Substitutions in an antibody Fv against a RelE/ParE family toxin

The target is a bacterial type II toxin-antitoxin system RelE/ParE family toxin.

Target sequence: MPQIIISAKATRDLKNIREYLLQFNAEAAQKAAVTIIEATNQILTHPMIGKPLEDVPEYREIVRPFGSGSYTIRYRVNFDKIIILGIKHSKEKALYTL

Starting Fv, numbered sequentially along each chain: VH: QVQLVQSGAEVKKPGSSVKVSCKASGGYIRLYYVSWVRQAPGQGLEWMGWINSLFGFENYAQKFQGRVIITADESSNTAYMELNSLKSEDTAVYYCAKRLLTRDRGGPAPYPGALDIWGQGTMVTVSS VL: DIVLTQTPLSLPVSLGDQASISCRSSQSLLQSDGKTYLHWYLQKPGQSPKLLIYKVSNRFSGVPDRFSGSGSGTDFTLKISRVEAEDLGVYFCSQRLQDLQFTFGAGTKLELK

Structure prediction before any mutation:
Amino acid sequence: MPQIIISAKATRDLKNIREYLLQFNAEAAQKAAVTIIEATNQILTHPMIGKPLEDVPEYREIVRPFGSGSYTIRYRVNFDKIIILGIKHSKEKALYTL
Amino acid sequence: QVQLVQSGAEVKKPGSSVKVSCKASGGYIRLYYVSWVRQAPGQGLEWMGWINSLFGFENYAQKFQGRVIITADESSNTAYMELNSLKSEDTAVYYCAKRLLTRDRGGPAPYPGALDIWGQGTMVTVSS
Amino acid sequence: DIVLTQTPLSLPVSLGDQASISCRSSQSLLQSDGKTYLHWYLQKPGQSPKLLIYKVSNRFSGVPDRFSGSGSGTDFTLKISRVEAEDLGVYFCSQRLQDLQFTFGAGTKLELK
């Protein structure tokens, strides 16, 4: 089983997602957590499951439906390590600019 | 394969505290919802609470609120349950267990599941 | 609070018998998402509980097909088509509602006559 590293950016992303959703709905925050955790476990089980980015092919993304949009987890596989680079929602700008 | 290995049996006096550990191998504690369940001798199962340390979420059964603290240490890959102000009624085997997170095929979201992997249990005896 | 009532509390059997264990909930376990989070566990003597059936009827990995679960609403059943010695122990049903609180039934002891 590969080692998993949560990057500083991904750590901030998780904190921001938790704090944002808790302002509105604790149930939504828990559902987001379950969604992201399930996707992260899929990456650990199947490191090549995500689609490679066209411009940076060593980066991969996995997408999970959530609400009216989706969460995207960006990661890379580096030998025996998986590095979670970031986590964002497809409507991130609308959520944060309001 | 994921395994949960718990700390050894403890004998405690009333009024003291106990902290039981649950170390994961073949997986990462921070990626689990870890529940604690106890069983008094000859009795059924009693849920105490759960934690997920990746998001910092936790939940406790009302009976144990104020006496139980569930934590996780990601560097040691270990979850902990601390029970304070022990009474003789707290004599029990304490189990950690992880939640199965499953998604129906083609389903839009995962859902919280049953407790699929259990630790071996830790006997805590409270006696004077 | 949801109460799960298991019957019988003790079920004496001979090996090869069919066994049937009931779990009745004080209220419907059908969630707004259309799912029912009713699970079954087996605790063999001296062991920790093991998951058998999740979400009413889904066998967990490695569970023999002689185990089956059924039911809806408030009434649920676990059946064992041919009891083997390894099936002896205490069976618990459990439930989870949307608030992520968990409860267990009192257990049904499957034992030899």

Every structure and binding effect here is a computer prediction, not a measurement.

1. What happens when heavy-chain Tyr33 is changed to Phe? Predicted binding is improved. In CDR-H1, the tyrosine rests against target Val34 and Ile37, while phenylalanine keeps both and also reaches Gln30 and Ala33. This largely nonpolar helix face probably accommodates the ring better without its hydroxyl. The Phe33 variant becomes the working design.

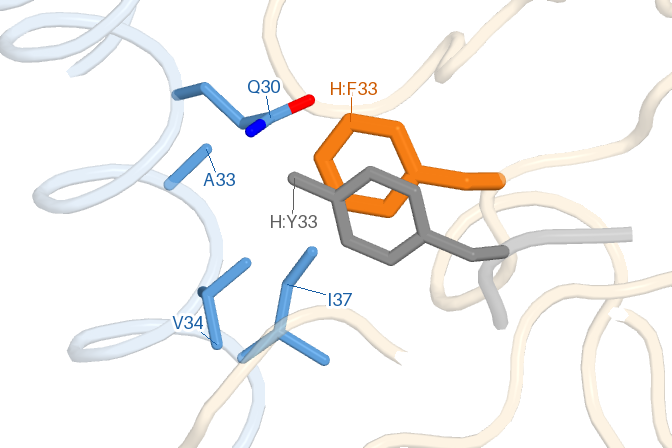
Heavy-chain Tyr33 to Phe, with the old side chain in gray, the new one in orange, and target Gln30, Ala33, Val34 and Ile37 in blue. The close-ups each come from a single predicted structure, whose polar contacts are dashed; only those that persist from model to model count as bonds in the text.

2. How does heavy-chain Leu31 to Ile fare in the same loop? It brings a large predicted loss and is dropped. Leucine sits against target Thr40, but the isoleucine design cannot be placed on the target with confidence. Branching nearer the backbone may fit poorly, though there are no reliable new contacts to show it.

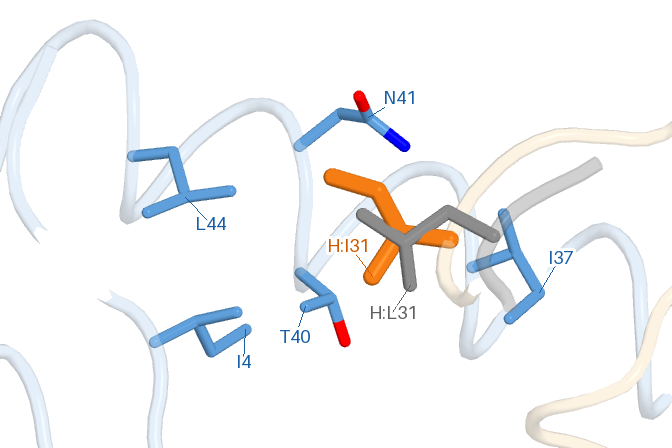
Heavy-chain Leu31 to Ile, with target Ile4, Ile37, Thr40, Asn41 and Leu44.

3. What comes of pairing heavy-chain Arg30 to Ile with heavy-chain Phe55 to Trp? The pair is predicted to impair binding, so neither is kept. Arg30 in CDR-H1 hydrogen-bonds to the backbone of target Ile4, which isoleucine only grazes. In CDR-H2, tryptophan retains the phenylalanine's contacts and adds target Ile17, Ala29 and Ala32, but heavy-chain Phe57 and Leu101 each lose some packing. Either the missing bond or the bulkier ring could be responsible.

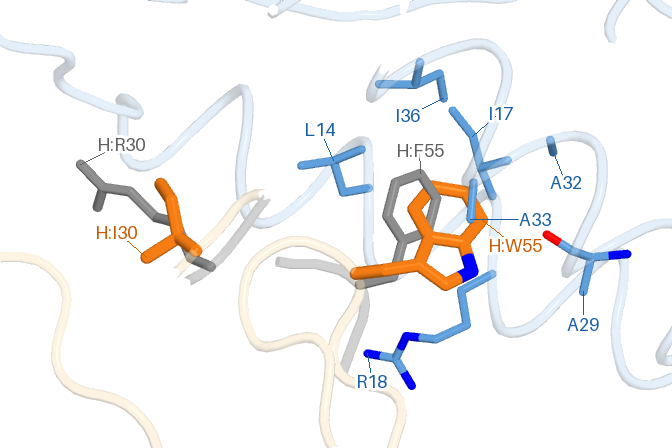
Heavy-chain Phe55 to Trp and Arg30 to Ile, with target residues including Leu14, Arg18, Ala29 and Ile36.

4. What does heavy-chain Tyr28 to Leu do? Predicted binding is reduced, and tyrosine stays. This CDR-H1 residue lies against target Met1, Ile4 and Leu44 and hydrogen-bonds to the backbone of Pro2. Leucine merely brushes target Ile4, suggesting that a shorter side chain with no polar tip cannot engage the target's N-terminus.

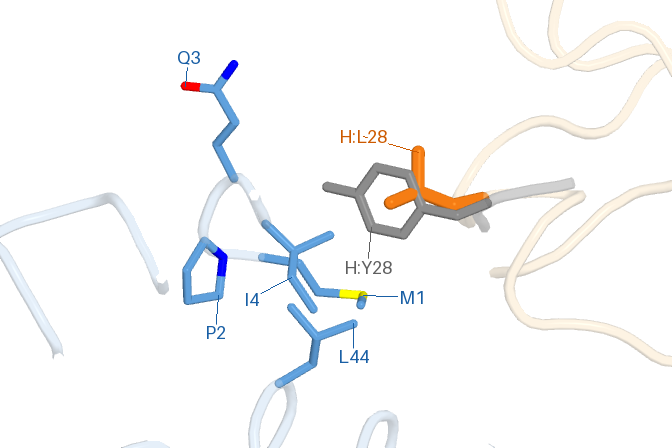
Heavy-chain Tyr28 to Leu, with target Met1, Pro2, Gln3, Ile4 and Leu44.

5. What is the effect of heavy-chain Gly56 to Asp in CDR-H2? Predicted binding is essentially unchanged. Glycine has only a faint contact with target Arg18, whereas aspartate forms a backbone hydrogen bond to it. Heavy-chain Phe55, Phe57 and Leu101 all give up some packing, which may offset the new bond. The working design stays as it is.

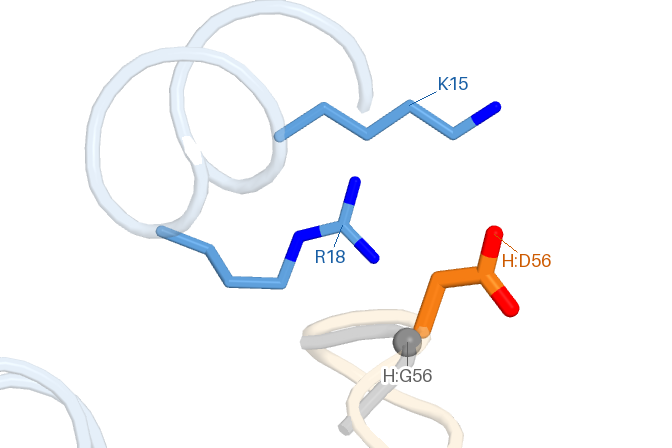
Heavy-chain Gly56 to Asp, with target Lys15 and Arg18.

6. What about heavy-chain Gly56 to Glu together with heavy-chain Phe57 to Leu? The result is a predicted gain, and both enter the working design. Glu56 makes a backbone hydrogen bond to target Arg18 and also lies against it. Leu57 keeps the former ring's contacts with target Arg18 and Ala29 but lets go of Leu22, Gln30 and Ala33. A longer acidic side chain may suit the arginine, although neither substitution is tested alone.

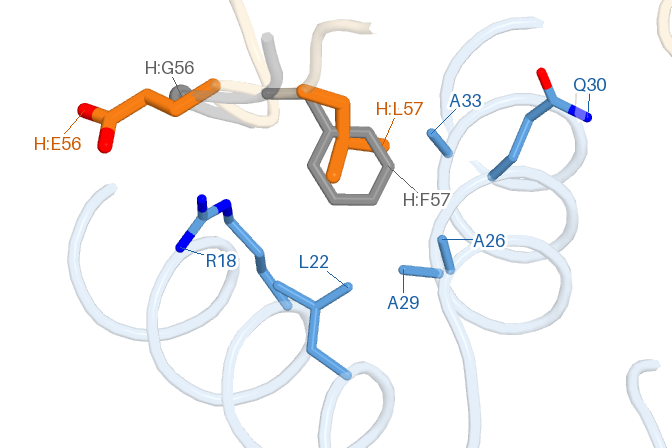
Heavy-chain Phe57 to Leu and Gly56 to Glu, with target Arg18, Leu22, Ala26, Ala29, Gln30 and Ala33.

7. How does the design respond to heavy-chain Arg103 to Leu plus light-chain Asp99 to Ser? Together they are predicted to improve binding, and both are carried forward. In CDR-H3, Arg103 forms a salt bridge with target Glu38 but also sits near the positive target Arg64, while leucine makes no lasting contact. In CDR-L3, aspartate and serine alike only skim target Glu27. Relief of like-charge repulsion at either site might outweigh the lost bridge, but the contacts do not settle this.

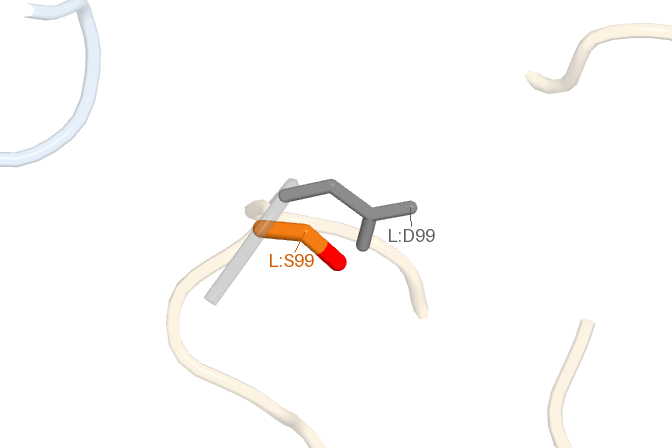
Light-chain Asp99 to Ser, with no target residue near enough to be drawn.

8. What follows from heavy-chain Leu54 to Ala? Predicted binding is sharply reduced, so leucine remains. From CDR-H2 it nestles among target Ile6, Leu14 and Ile37, whereas alanine scarcely reaches the last two. A lone methyl group probably leaves this hydrophobic patch underfilled.

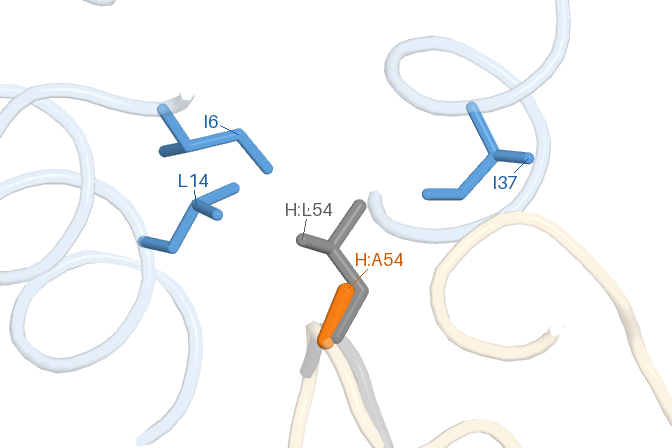
Heavy-chain Leu54 to Ala, with target Ile6, Leu14 and Ile37.

9. What do heavy-chain Leu101 to Ile and heavy-chain Pro110 to Ala do in CDR-H3? They leave predicted binding about the same, and neither is adopted. Leucine's packing against target Val34, Ile37 and Glu38 fades to a light touch with isoleucine, at no evident cost. Neither proline nor alanine at position 110 contacts the target consistently.

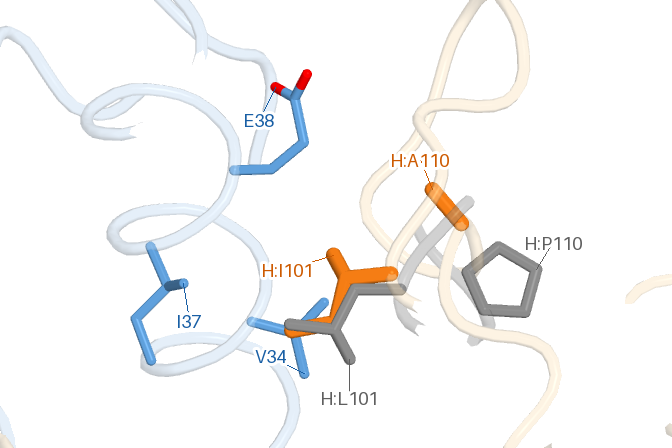
Heavy-chain Leu101 to Ile and Pro110 to Ala, with target Val34, Ile37 and Glu38.

10. And if heavy-chain Leu101 to Ile comes with heavy-chain Glu58 to Thr? There is no clear predicted gain or loss, and the working design stands. Position 58 in CDR-H2 has no stable contact before or after. Ile101 meets target Ile37 and Glu38 but no longer Val34, which heavy-chain Pro112 picks up. The loop seems able to redistribute its packing around either isomer.

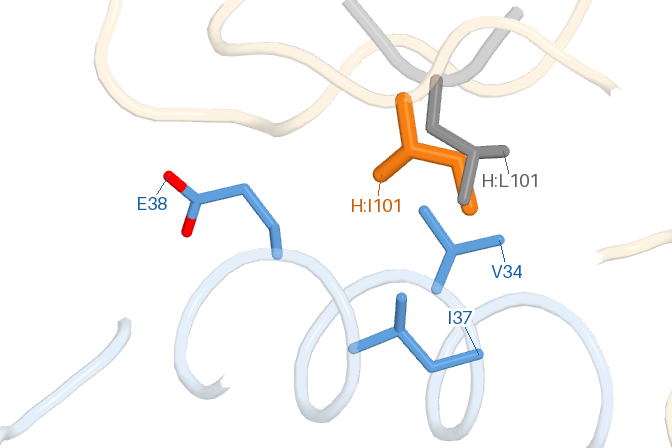
Heavy-chain Leu101 to Ile, with target Val34, Ile37 and Glu38.

11. How does heavy-chain Phe55 to Val fare alongside heavy-chain Leu101 to Ile? This design shows a predicted loss and is set aside. Phe55 spreads across target Leu14, Ile17, Arg18, Ala32, Ala33 and Ile36, while valine keeps only Ala33 and the backbone hydrogen bond to Arg18. Ile101 loses target Ile37. Because isoleucine is tolerated in the previous two designs, the missing ring is a plausible cause, though it is not isolated.

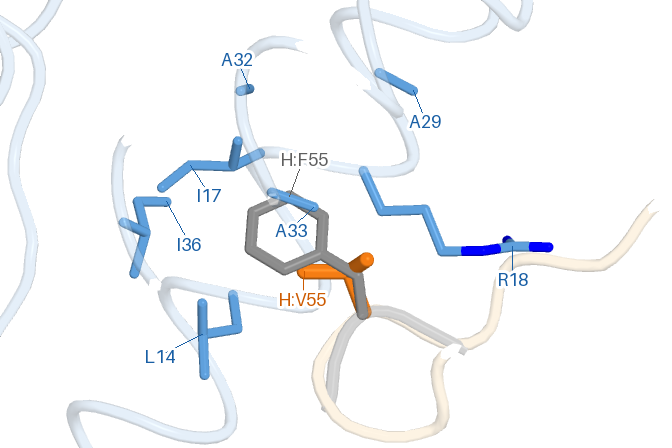
Heavy-chain Phe55 to Val, with target residues including Leu14, Ile17, Arg18, Ala33 and Ile36.

12. What if heavy-chain Phe33 goes back to Tyr at this stage? The predicted loss is large, and phenylalanine is retained. Tyrosine keeps target Gln30 and Val34, adding Ile37 and a hydrogen bond to the Gln30 backbone. However, heavy-chain Leu31 and Leu54 lose target Ile37, and heavy-chain Arg99 loses its hydrogen bond to target Gln30. Making room for the hydroxyl appears to cost the neighbors more than it returns.

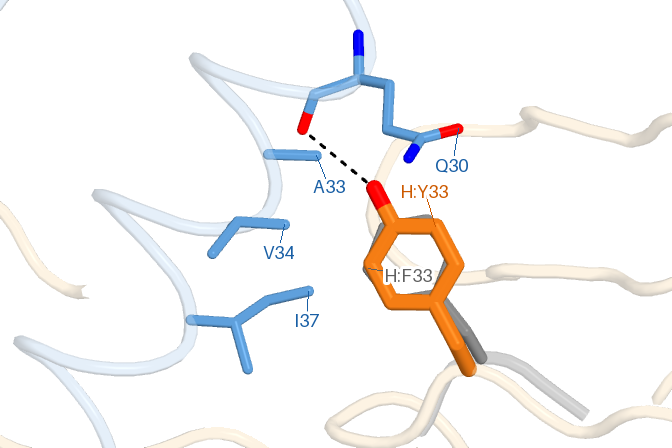
Heavy-chain Phe33 to Tyr, with target Gln30, Ala33, Val34 and Ile37.

13. How does heavy-chain Phe33 to Leu compare with the working design? It is predicted to impair binding severely and is not kept. Leucine holds target Val34 but not Gln30, and the hydrogen bonds from heavy-chain Glu56 and Arg99 disappear. Hydrophobicity alone seems insufficient here, with the ring's reach and flat shape probably mattering too.

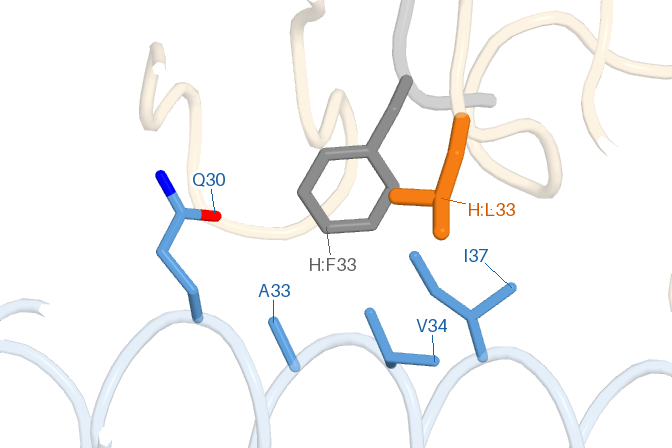
Heavy-chain Phe33 to Leu, with target Gln30, Ala33, Val34 and Ile37.

14. What results from heavy-chain Asn52 to Ile with light-chain Leu100 to Gln? Predicted binding is greatly reduced, and both are discarded. In CDR-H2, isoleucine firms up a faint contact with target Ile37, which heavy-chain Leu31 loses. In CDR-L3, glutamine abandons leucine's packing against target Ala26 and Gln30. Heavy-chain Glu56 trades its backbone hydrogen bond to target Arg18 for a salt bridge, and heavy-chain Arg99 loses its bond to target Gln30. Crowding near position 52, lost light-chain packing or both could explain the result.

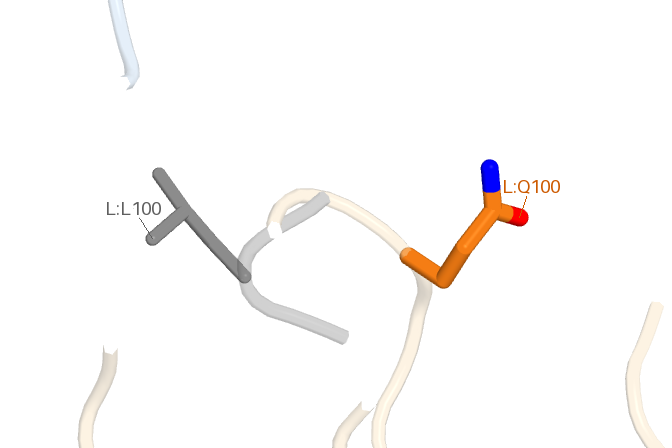
Light-chain Leu100 to Gln, with the old binder overlaid on the new pose and no target residue near enough to be drawn.

15. What happens with heavy-chain Glu56 to Thr and heavy-chain Arg99 to Pro? A large predicted loss follows, leaving the working design as it is. Threonine preserves glutamate's packing and backbone hydrogen bond with target Arg18. Proline in CDR-H3 removes the arginine's hydrogen bond to target Gln30, and heavy-chain Phe33 also parts from that residue. Proline may reshape the loop, but its effect cannot be separated from removing the charge at position 56.

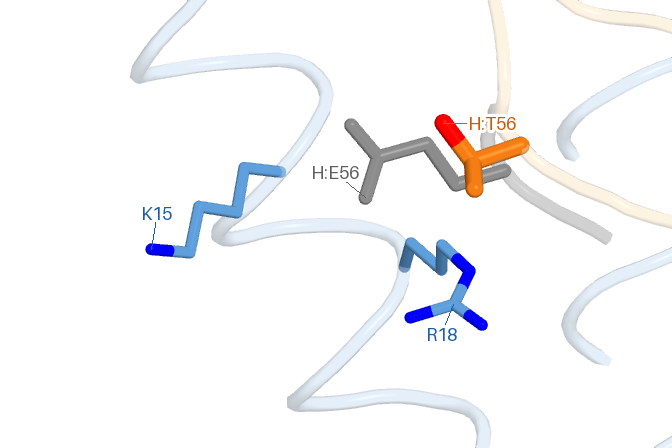
Heavy-chain Glu56 to Thr, with target Lys15 and Arg18.

The best overall is design 7, which carries heavy-chain Tyr33 to Phe, Gly56 to Glu, Phe57 to Leu and Arg103 to Leu, plus light-chain Asp99 to Ser. It shows a large predicted gain over the start, and its interface is modelled with confidence.

Final sequence: VH: QVQLVQSGAEVKKPGSSVKVSCKASGGYIRLYFVSWVRQAPGQGLEWMGWINSLFELENYAQKFQGRVIITADESSNTAYMELNSLKSEDTAVYYCAKRLLTLDRGGPAPYPGALDIWGQGTMVTVSS VL: DIVLTQTPLSLPVSLGDQASISCRSSQSLLQSDGKTYLHWYLQKPGQSPKLLIYKVSNRFSGVPDRFSGSGSGTDFTLKISRVEAEDLGVYFCSQRLQSLQFTFGAGTKLELK

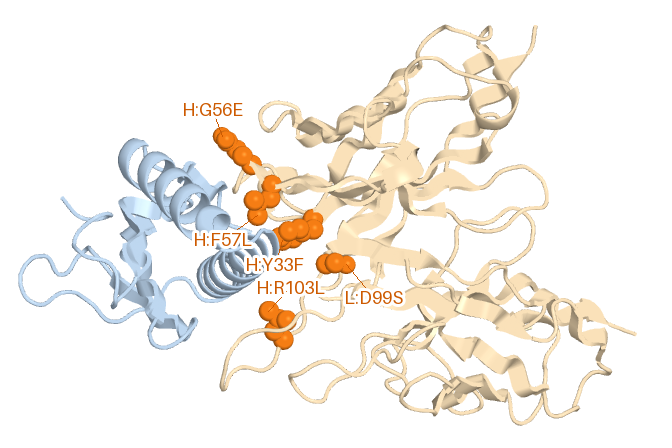
The whole final complex, with the target in pale blue, the binder in pale orange and the side chains that differ from the start as orange spheres.

What does this target want from a binder? The predictions favor closely fitted nonpolar side chains on its helices, chiefly from the heavy chain: phenylalanine at 33, leucine at 31 and 54, and probably phenylalanine at 55, with leucine or isoleucine tolerated at 101. They also favor heavy-chain Tyr28, which both packs and hydrogen-bonds at the target's N-terminus.

On the weaker evidence of paired substitutions, they favor heavy-chain Glu56 with Leu57 beside target Arg18, and neutral residues at heavy-chain 103 and light-chain 99. Similar evidence supports keeping light-chain Leu100 and the hydrogen bonds of heavy-chain Arg30 and Arg99. The predictions argue against shrinking the main hydrophobic anchors, placing a hydroxyl on the ring at heavy-chain 33, or gaining contacts at one position at the expense of its neighbors.